The target is the ferredoxin-type protein NapF from a Rhodocyclaceae bacterium.

Target sequence: MRSSGASSLQPQRRLFLLGRVVSRTFPRPPGTLPDADLASQCDACGLCAQACPSHIIVMTERLPRLDFSAGECTFCQRCGEACPTGAIRPSEERRLSWQATIGAACLAIRGVECRTCGEHCDARAIRFRPVAGRPRLPEVDPESCTGCGACMAPCPTAAIEFNPMTECTA

Starting antibody Fv, numbered sequentially along each chain: VH: EVQLVQSGAEVKKPGESLRISCKGSGYSFTNSIISWVRQMPGKGLEWMGRIHPKFDIINYSPSFQGHVTLSADKSISTAYLQWSSLKASDTAIYYCARRALKELKSSFSWGQGTLVTVSS VL: DIQMTQSPSSLSASVGDRVTITCRASQSKSNNLNWYQQKPGKAPKLLIYAVDKLQSGVPSRFSGRLSGTDFTLTISSLQPEDFATYYCQQSDYPLITFGQGTKVEIK

Co-folded model of the target and the binder:
């Protein structure tokens, strides 16, 4: 079996010694159960990956994860419709729990004009802030970012990472 | 009641083609995944592949890739297993097996089996 | 190599005996393992689904359990109709895998 390409994420070690299960180590398809319930419900059949028109769902440790190196989530609900157990359910929510962050390899941060991520962001979540004497700097608006991953593959220096929103005070 | 009724026994010669069928009733065909399972005389169960009729997704076991073709006709709730050129080693009982979608039960409901005999 | 190892391949037992059959899976937290009974000339029949759930109409002497990476089928008191071959079955993306089978014979 050949996966969709190199993974940009490292698996997290489980930390039972801290009195909690560390969940949410990977971005999941829309409508996926919380990680605590996912392992008991998912039967590792891979039908969600095969139904995904963007081919961004990869089975890792027998569970589905998103790998945006091959494309983006279009929120089409096919993965939930294909899932036989209900571990992924069709969802009308058009926002994932992970969002884009711009890293130091960004051309604009390094002084080279680049707007590629903004051109691929349909949610218009990436704005370019003026900076005197430098190219405009991309900034991700967390309120607007859907987590779709569209900006990741086109980035010429692979400067975009996806991180969970677990740092919110909610 | 969920029922899977398979076509009757077949006696064939090597090199001949064959298509056997599995007709379902008592459930939504598009709410199903249909697998085919081979059992050679005196041997265990071997999964050959599956079809997801709603999306026309087909997966083959590596041992059967290129040797058989799976298909389905949704209009008559029927799945098919087909050989373009039979070998004597294809002599076996072939089961179709259904898994329901959107249920915690991931197990198969089985057809009665189709005996295929391939001999000169 | 097979990723699901079923043992023993056969056993002899008497009516009333307690019988245990084991399948070892490649991953301990996989989720949906099923047990089937097959008698000669018949299609397999579901006994246990989702590791430990008894199928409707199956006698309570049959039970399933997971311990570590080992899935077990137990028949608490073997009856004459239980002499058959037993298979475990699990999904292992992208494949579905059956154990090799355990033939339970009259001693």
């Amino acid at each position: 079996m050949r996966s969709s390409g190199a993974s940009s994420l490292q698996p997290q070690r489980r930390l039972f010694l801290l009195g909690r299960v560390v969940s949410r180590t990977f971005p999941r398809p829309p409508g996926t159960l919380p990680d605590a319930d996912l392992a008991s419900q998912c039967d590792a059949c891979g039908l969600c990956a095969q139904a995904c028109p963007s081919h961004i769902i990869v089975m890792t440790e027998r569970l589905p994860r998103l790998d945006f190196s091959a494309g983006e989530c279009t929120f089409c609900q096919r993965c939930g419709e294909a899932c036989p157990t209900g571990a992924i359910r069709p969802s009308e929510e058009r926002r994932l729990s992970w969002q884009a962050t711009i890293g130091a390899a960004c051309l604009a941060i390094r002084g080279v004009e680049c707007r590629t991520c903004g051109e691929h962001c349909d949610a218009r979540a990436i704005r370019f802030r003026p900076v005197a004497g430098r190219p405009r700097l991309p900034e991700v608006d967390p309120e607007s970012c859907t987590g779709c991953g569209a900006c990741m593959a086109p980035c010429p220096t692979a400067a975009i990472e996806f991180n969970p929103m677990t740092e919110c005070t909610a | 009641e969920v029922q899977l009724v398979q076509s009757g026994a077949e006696v064939k010669k090597p090199g001949e083609s064959l298509r056997i069928s599995c007709k379902g009733s008592g459930y939504s065909f598009t709410n199903s995944i249909i697998s085919w399972v081979r059992q050679m005389p005196g041997k265990g169960l071997e999964w050959m592949g599956r079809i997801h009729p709603k999306f026309d997704i087909i997966n083959y076991s590596p041992s059967f890739q290129g040797h058989v073709t799976l298909s389905a006709d949704k209009s008559i709730s029927t799945a098919y297993l087909q050989w373009s050129s039979l070998k004597a080693s294809d002599t076996a009982i072939y089961y179709c097996a259904r898994r329901a979608l959107k249920e915690l039960k991931s197990s198969f409901s089985w057809g009665q089996g189709t005996l295929v005999t391939v001999s000169s | 190599d097979i990723q699901m190892t079923q043992s023993p391949s056969s056993l002899s037992a008497s009516v009333g005996d307690r019988v245990t059959i084991t399948c070892r899976a490649s991953q301990s937290k996989s989720n949906n393992l099923n047990w089937y009974q097959q008698k000669p000339g018949k299609a397999p029949k579901l006994l246990i689904y989702a590791v430990d759930k008894l199928q409707s109409g199956v006698p309570s002497r049959f039970s399933g359990r997971l311990s570590g990476t080992d899935f077990t089928l137990t028949i608490s008191s073997l009856q004459p109709e239980d002499f058959a071959t037993y298979y475990c079955q699990q999904s292992d993306y992208p494949l579905i895998t059956f154990g090799q089978g355990t033939k339970v014979e009259i001693k």

All structures and outcomes here are computed predictions of the interface, not measurements.

The first round makes the replacement R99S in the heavy chain, where the arginine forms a salt bridge with target D43 and rests against target P84. The variant ranks worse than the starting design, which remains the incumbent. It cannot be placed on the target with confidence, possibly because serine is too short to reach either partner.

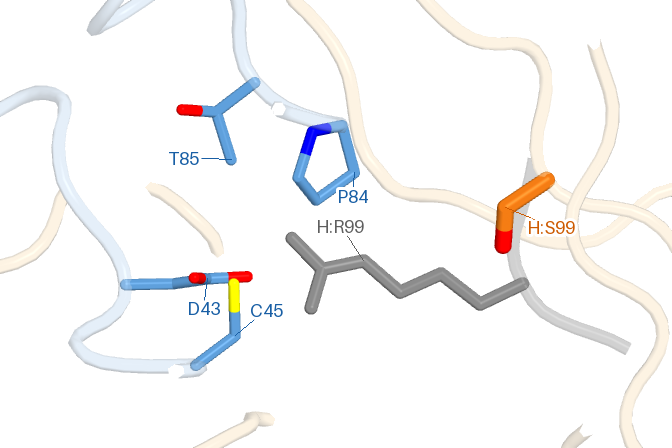
Heavy-chain R99S is shown with the old side chain in gray, the new one in orange, and target residues including D43 and P84 in blue. The close-ups each come from a single predicted structure, whose polar contacts are dashed; the text follows the consensus of the predictions, so the two can differ.

Round two combines heavy-chain S106T + light-chain D92Y. The serine only grazes target D43, whereas the aspartate forms a salt bridge with target R62. The pair is expected to hurt greatly, and no reliable binding arrangement emerges. Loss of the charge pair is the likelier cause, although neither replacement is tested alone.

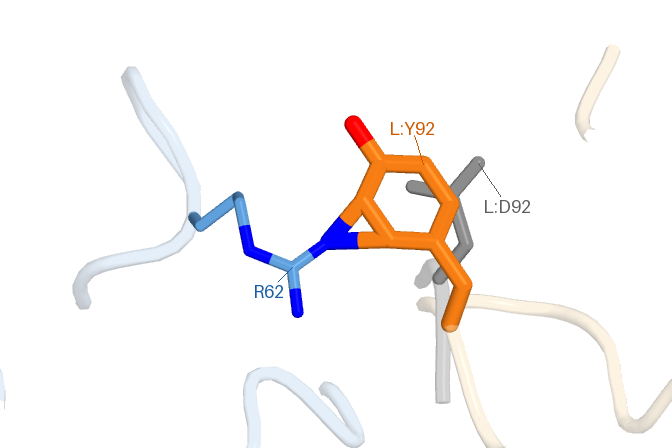
Light-chain D92Y is shown beside target R62.

Round three tries light-chain Y93R. The tyrosine lies against target C45, G46 and M59, and its backbone hydrogen-bonds to that of target A44. The ranking hardly moves, so the incumbent stays. Arginine only brushes target D43, A44 and C45, and some contacts elsewhere lapse, which suggests that the tyrosine's packing brings little net benefit.

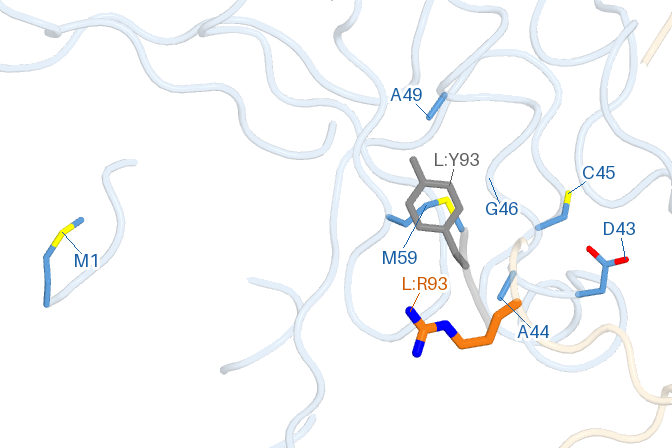
Light-chain Y93R appears with target D43, A44, C45, G46 and M59.

In round four the light chain receives K29F + S91H. The lysine has no consistent partner, and the serine's backbone hydrogen-bonds to target R62. By the score the variant is about level, and it is not kept. The binder shifts, with phenylalanine just reaching target R62 and histidine just reaching target D43, while light-chain Y93 trades packing on target M59 for A44. Gains and losses apparently cancel.

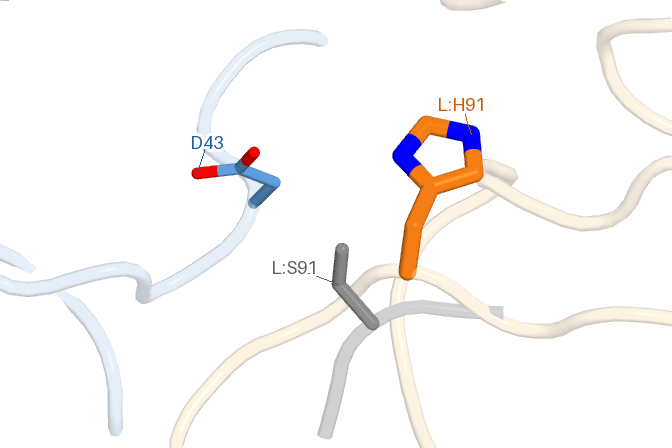
Light-chain S91H is shown near target D43, with the old binder laid onto the new pose.

Round five pairs heavy-chain I58V + light-chain N31S. Both original residues are peripheral, the isoleucine skimming target Q50 and the asparagine target A39 and S40. The result is inferior by the score, and its placement on the target is uncertain. Such faint contacts do not explain the decline.

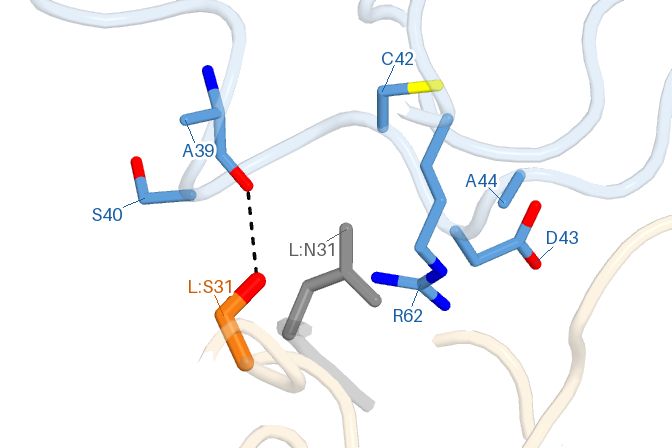
Light-chain N31S is drawn with target residues including A39, S40 and D43.

Round six tests light-chain Y93G, removing the ring that lies on target C45, G46 and M59. This design ranks far better and becomes the incumbent. Glycine makes only light contact with target D43, A44, C45 and R62, and heavy-chain I57 takes over from heavy-chain I33 in packing against target L47. Since arginine also removed the ring without benefit, the gain probably reflects glycine's small size or backbone freedom, which may let the loop settle against the target's main chain.

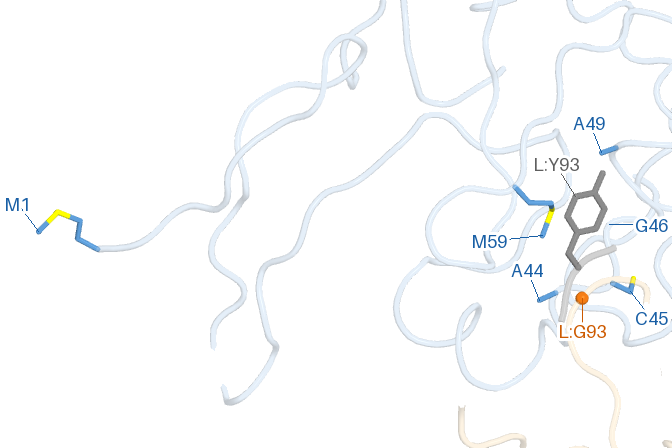
Light-chain Y93G appears with target A44, C45, G46 and M59.

Round seven adds a hydroxyl through heavy-chain F55Y, where phenylalanine leans on the helical target residues R78, E81 and A82. The replacement is expected to hurt and is dropped. Tyrosine gains a hydrogen bond to E81 but loses the packing on A82. A polar bond that competes with water may be poor payment for that nonpolar contact.

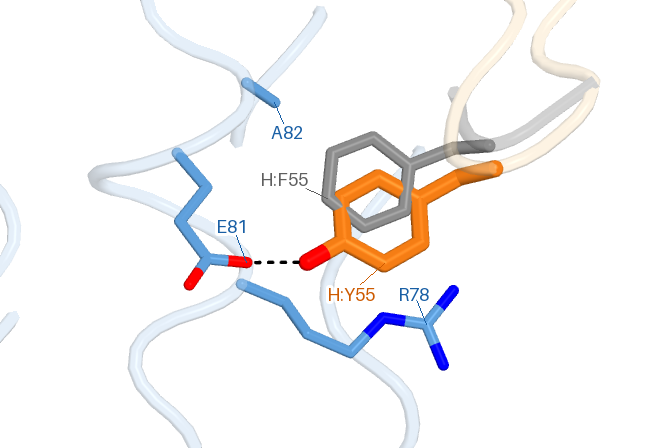
Heavy-chain F55Y is shown against target R78, E81 and A82.

Round eight introduces heavy-chain I57W + light-chain N32R. The isoleucine nestles among target L47, Q50 and A51, while the asparagine scarcely meets target D43. The combination is far inferior by the score and yields no dependable pose. Both new side chains are larger, so crowding is plausible, but it cannot be assigned to either one.

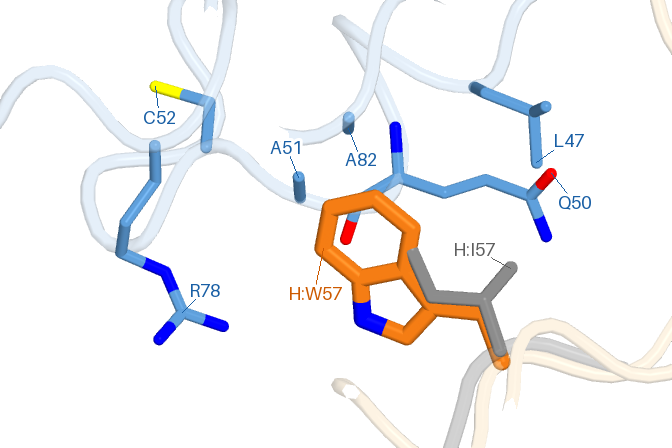
Heavy-chain I57W is shown near target L47, Q50 and A51, with the variant laid onto the earlier design's pose.

Round nine makes heavy-chain R99Q, at the arginine that pairs with target D43 and covers target P84. The variant ranks about the same, leaving the incumbent in place. Glutamine gives up the salt bridge and only grazes P84, but other contacts rearrange: heavy-chain L104 reaches target R89, and light-chain S30 hydrogen-bonds to the backbone of target S40. The bridge therefore seems dispensable when other contacts compensate.

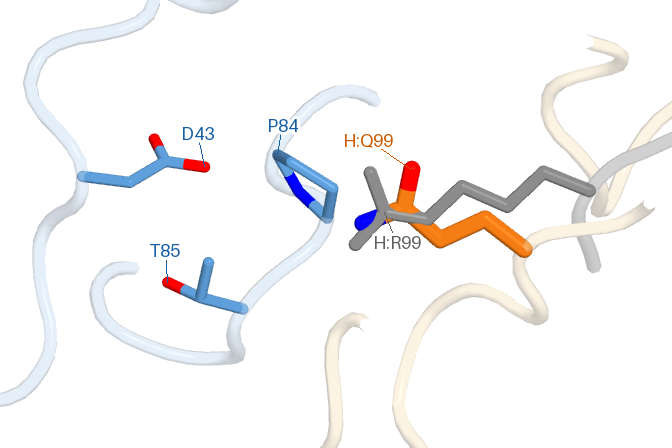
Heavy-chain R99Q is drawn with target D43, P84 and T85.

Round ten applies F55L + L104P to the heavy chain. The phenylalanine contacts target R78, E81 and A82, and the leucine has no steady partner in the incumbent. Together they are expected to help, and both are carried forward. The new leucine keeps E81 and A82, the proline makes no lasting contact, and the backbone of heavy-chain I58 gains a hydrogen bond to target Q50. Some packing on target L47 is lost, as is a salt bridge from heavy-chain K54 to target E81. A smaller side chain may fit the helix better, or proline may stiffen its loop; the round cannot separate these effects.

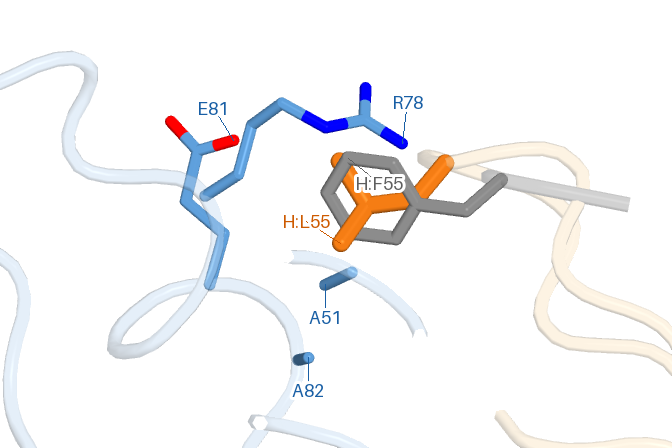
Heavy-chain F55L is shown with target A51, R78, E81 and A82.

Round eleven tries light-chain G93A, where the glycine now shares a backbone hydrogen bond with target D43. With the added methyl group, the design ranks worse. Alanine packs against target A44 and C45, but the bond to D43 disappears, along with that between heavy-chain I58 and target Q50. Even a small side chain appears to disturb the close approach of the two backbones.

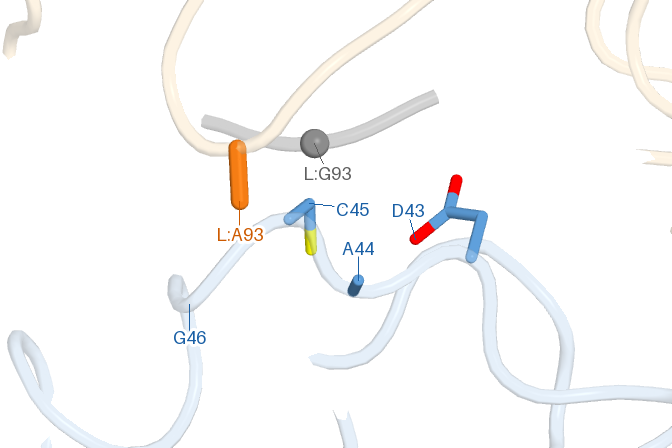
Light-chain G93A appears beside target D43, A44, C45 and G46.

Round twelve joins heavy-chain R99N + light-chain P94L. The arginine engages target D43 and P84, and the proline lightly touches target A44 and C45. This variant ranks far worse. Leucine gains a backbone hydrogen bond with target C45 and packs against target G46 and L47, but asparagine holds nothing steadily. Heavy-chain K102 and E103 also lose hydrogen bonds to the backbone of target C83 and P84, respectively. A loosened heavy-chain CDR3 loop may outweigh the light-chain gains, though either replacement could be responsible.

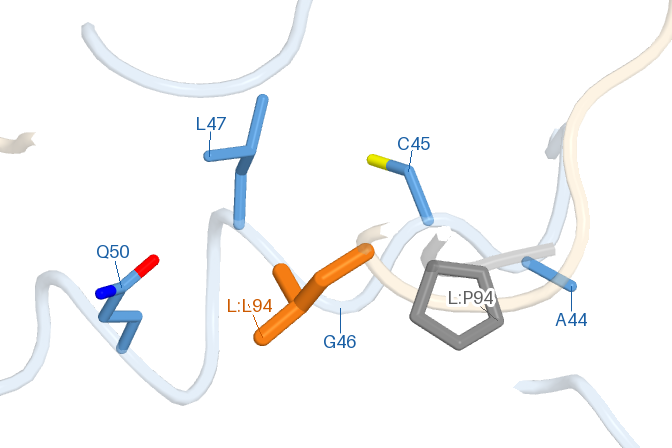
Light-chain P94L is drawn with target A44, C45, G46 and L47.

Round thirteen makes L101M + K102Y in the heavy chain. The leucine sits on target P84, while the lysine hydrogen-bonds to the backbone of target G80, E81 and C83 and, through its own backbone, to P84. The pair is superior by the score and gives the new incumbent. Methionine spans target A82 and P84, and tyrosine retains the bonds to G80 and P84 while lying against target R89. Heavy-chain I33 also meets P84. Broader packing probably accounts for the gain, for which neither replacement can take sole credit.

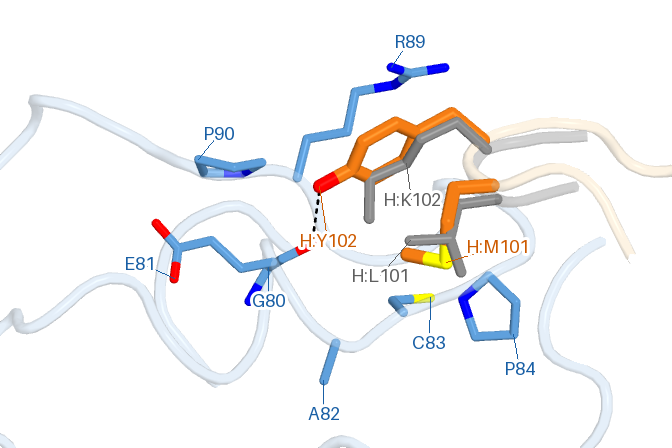
Heavy-chain L101M + K102Y is shown with target residues including G80, A82, P84 and R89.

Round fourteen tests heavy-chain M101V + light-chain N31W. The methionine covers target A82 and P84, and the asparagine has no stable contact. These replacements are expected to hurt. Valine only skims target E81, C83 and P84, tryptophan finds no partner, and heavy-chain Y102 loses its bond to target G80. The short, branched valine probably lacks the reach this position needs, although tryptophan may contribute.

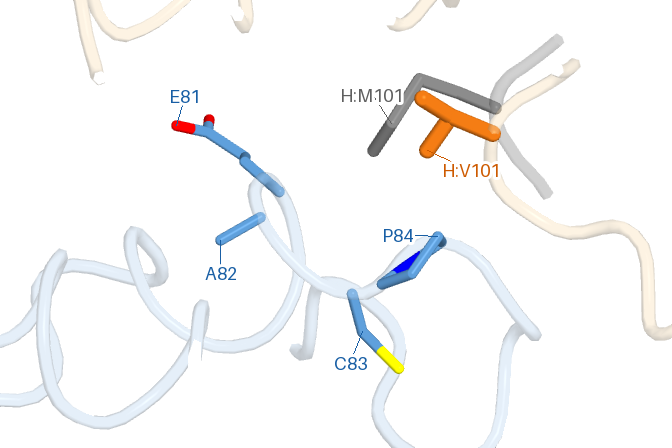
Heavy-chain M101V appears with target E81, A82, C83 and P84.

Round fifteen brings heavy-chain N59I + light-chain S30G. The asparagine hydrogen-bonds to target Q50, while the serine makes no persistent contact. By the score, the variant is inferior. Isoleucine touches Q50 but its side chain cannot hydrogen-bond, and the neighboring bond from heavy-chain I58 also goes. As the glycine remains unengaged, the loss of polar partners for Q50 is the more likely explanation.

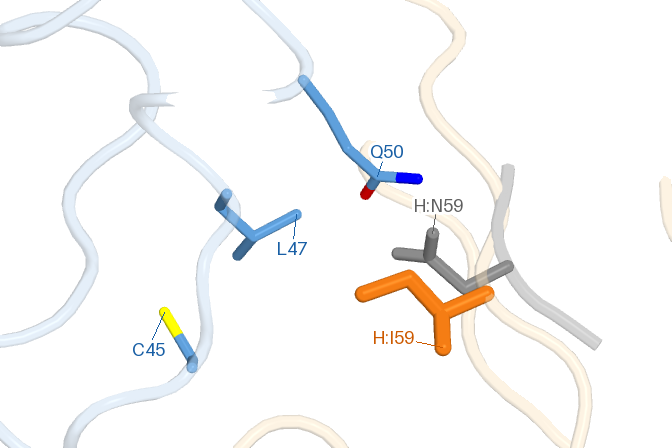
Heavy-chain N59I is shown near target C45, L47 and Q50.

Round sixteen combines heavy-chain Y102G + light-chain D92N. The tyrosine bonds to target G80 and P84 and rests on target R89, and the aspartate pairs with target R62. The design ranks worse. Glycine preserves only the backbone bond to P84, and the neutral asparagine hardly reaches R62. Either the missing ring or the missing charge could explain the result.

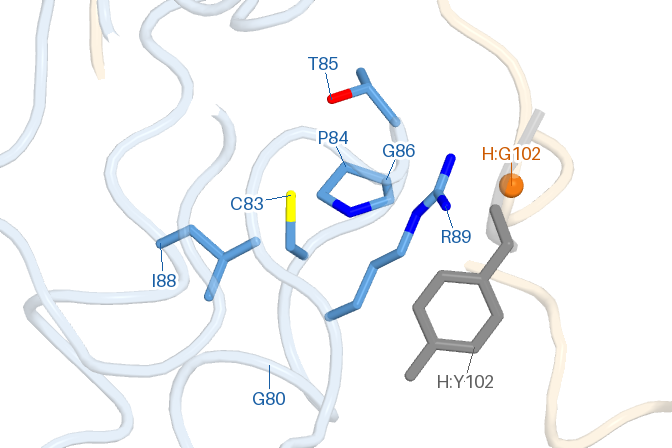
Heavy-chain Y102G is drawn with target residues including G80, P84 and R89.

Round seventeen makes L55M + E103D in the heavy chain. The leucine lies on target E81 and A82, and the glutamate shares a backbone hydrogen bond with target P84. Little difference is expected, and the incumbent stands. Methionine adds contact with target R78 and aspartate keeps the bond to P84, which needs no particular side chain. The extra packing may be offset by hydrogen bonds lost from heavy-chain H52 and I58.

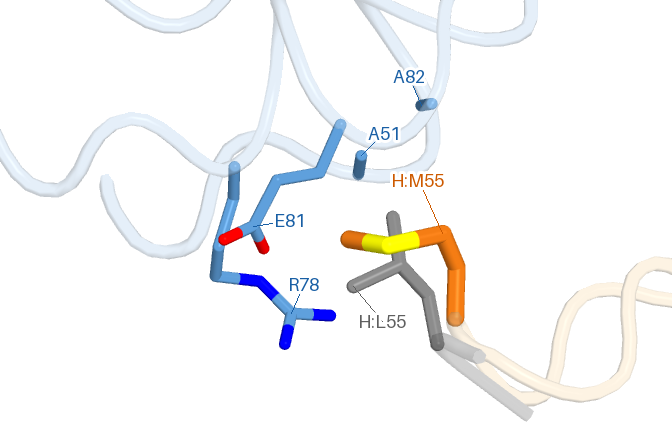
Heavy-chain L55M appears with target A51, R78, E81 and A82.

The best design overall carries light-chain Y93G and heavy-chain F55L + L101M + K102Y + L104P. It ranks far better than the start, and its interface is predicted with confidence.

Final sequence: VH: EVQLVQSGAEVKKPGESLRISCKGSGYSFTNSIISWVRQMPGKGLEWMGRIHPKLDIINYSPSFQGHVTLSADKSISTAYLQWSSLKASDTAIYYCARRAMYEPKSSFSWGQGTLVTVSS VL: DIQMTQSPSSLSASVGDRVTITCRASQSKSNNLNWYQQKPGKAPKLLIYAVDKLQSGVPSRFSGRLSGTDFTLTISSLQPEDFATYYCQQSDGPLITFGQGTKVEIK

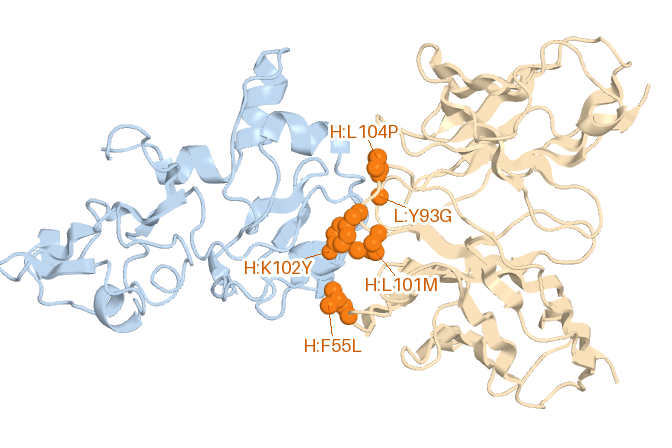
The whole final complex is shown with the target in pale blue, the binder in pale orange, and the side chains that differ from the start as orange spheres.

The predictions favor a binder that surrounds target A82 and P84 with nonpolar contacts and hydrogen-bonds to the exposed backbone nearby. In the heavy chain, this means a long, flexible hydrophobic residue at 101, tyrosine at 102 reaching target G80 and R89, and backbone bonds from 102 and 103 to P84. Leucine or methionine suits heavy-chain 55, while isoleucine at 57 and asparagine at 59 serve the helix around target Q50. Most of these preferences rest on paired replacements and are correspondingly tentative.

The clearest single preference is glycine at light-chain 93, close against the target loop from D43 to C45. Beside it, the predictions favor keeping light-chain D92 opposite target R62. Arginine at heavy-chain 99 complements target D43, although glutamine is tolerated. They disfavor alanine in place of that glycine, tyrosine at heavy-chain 55, and short polar residues at heavy-chain 99. With less certainty, they also argue against shortening heavy-chain 101 or 102, adding bulk at heavy-chain 57 and light-chain 32 together, and depriving target Q50 or R62 of its polar partners.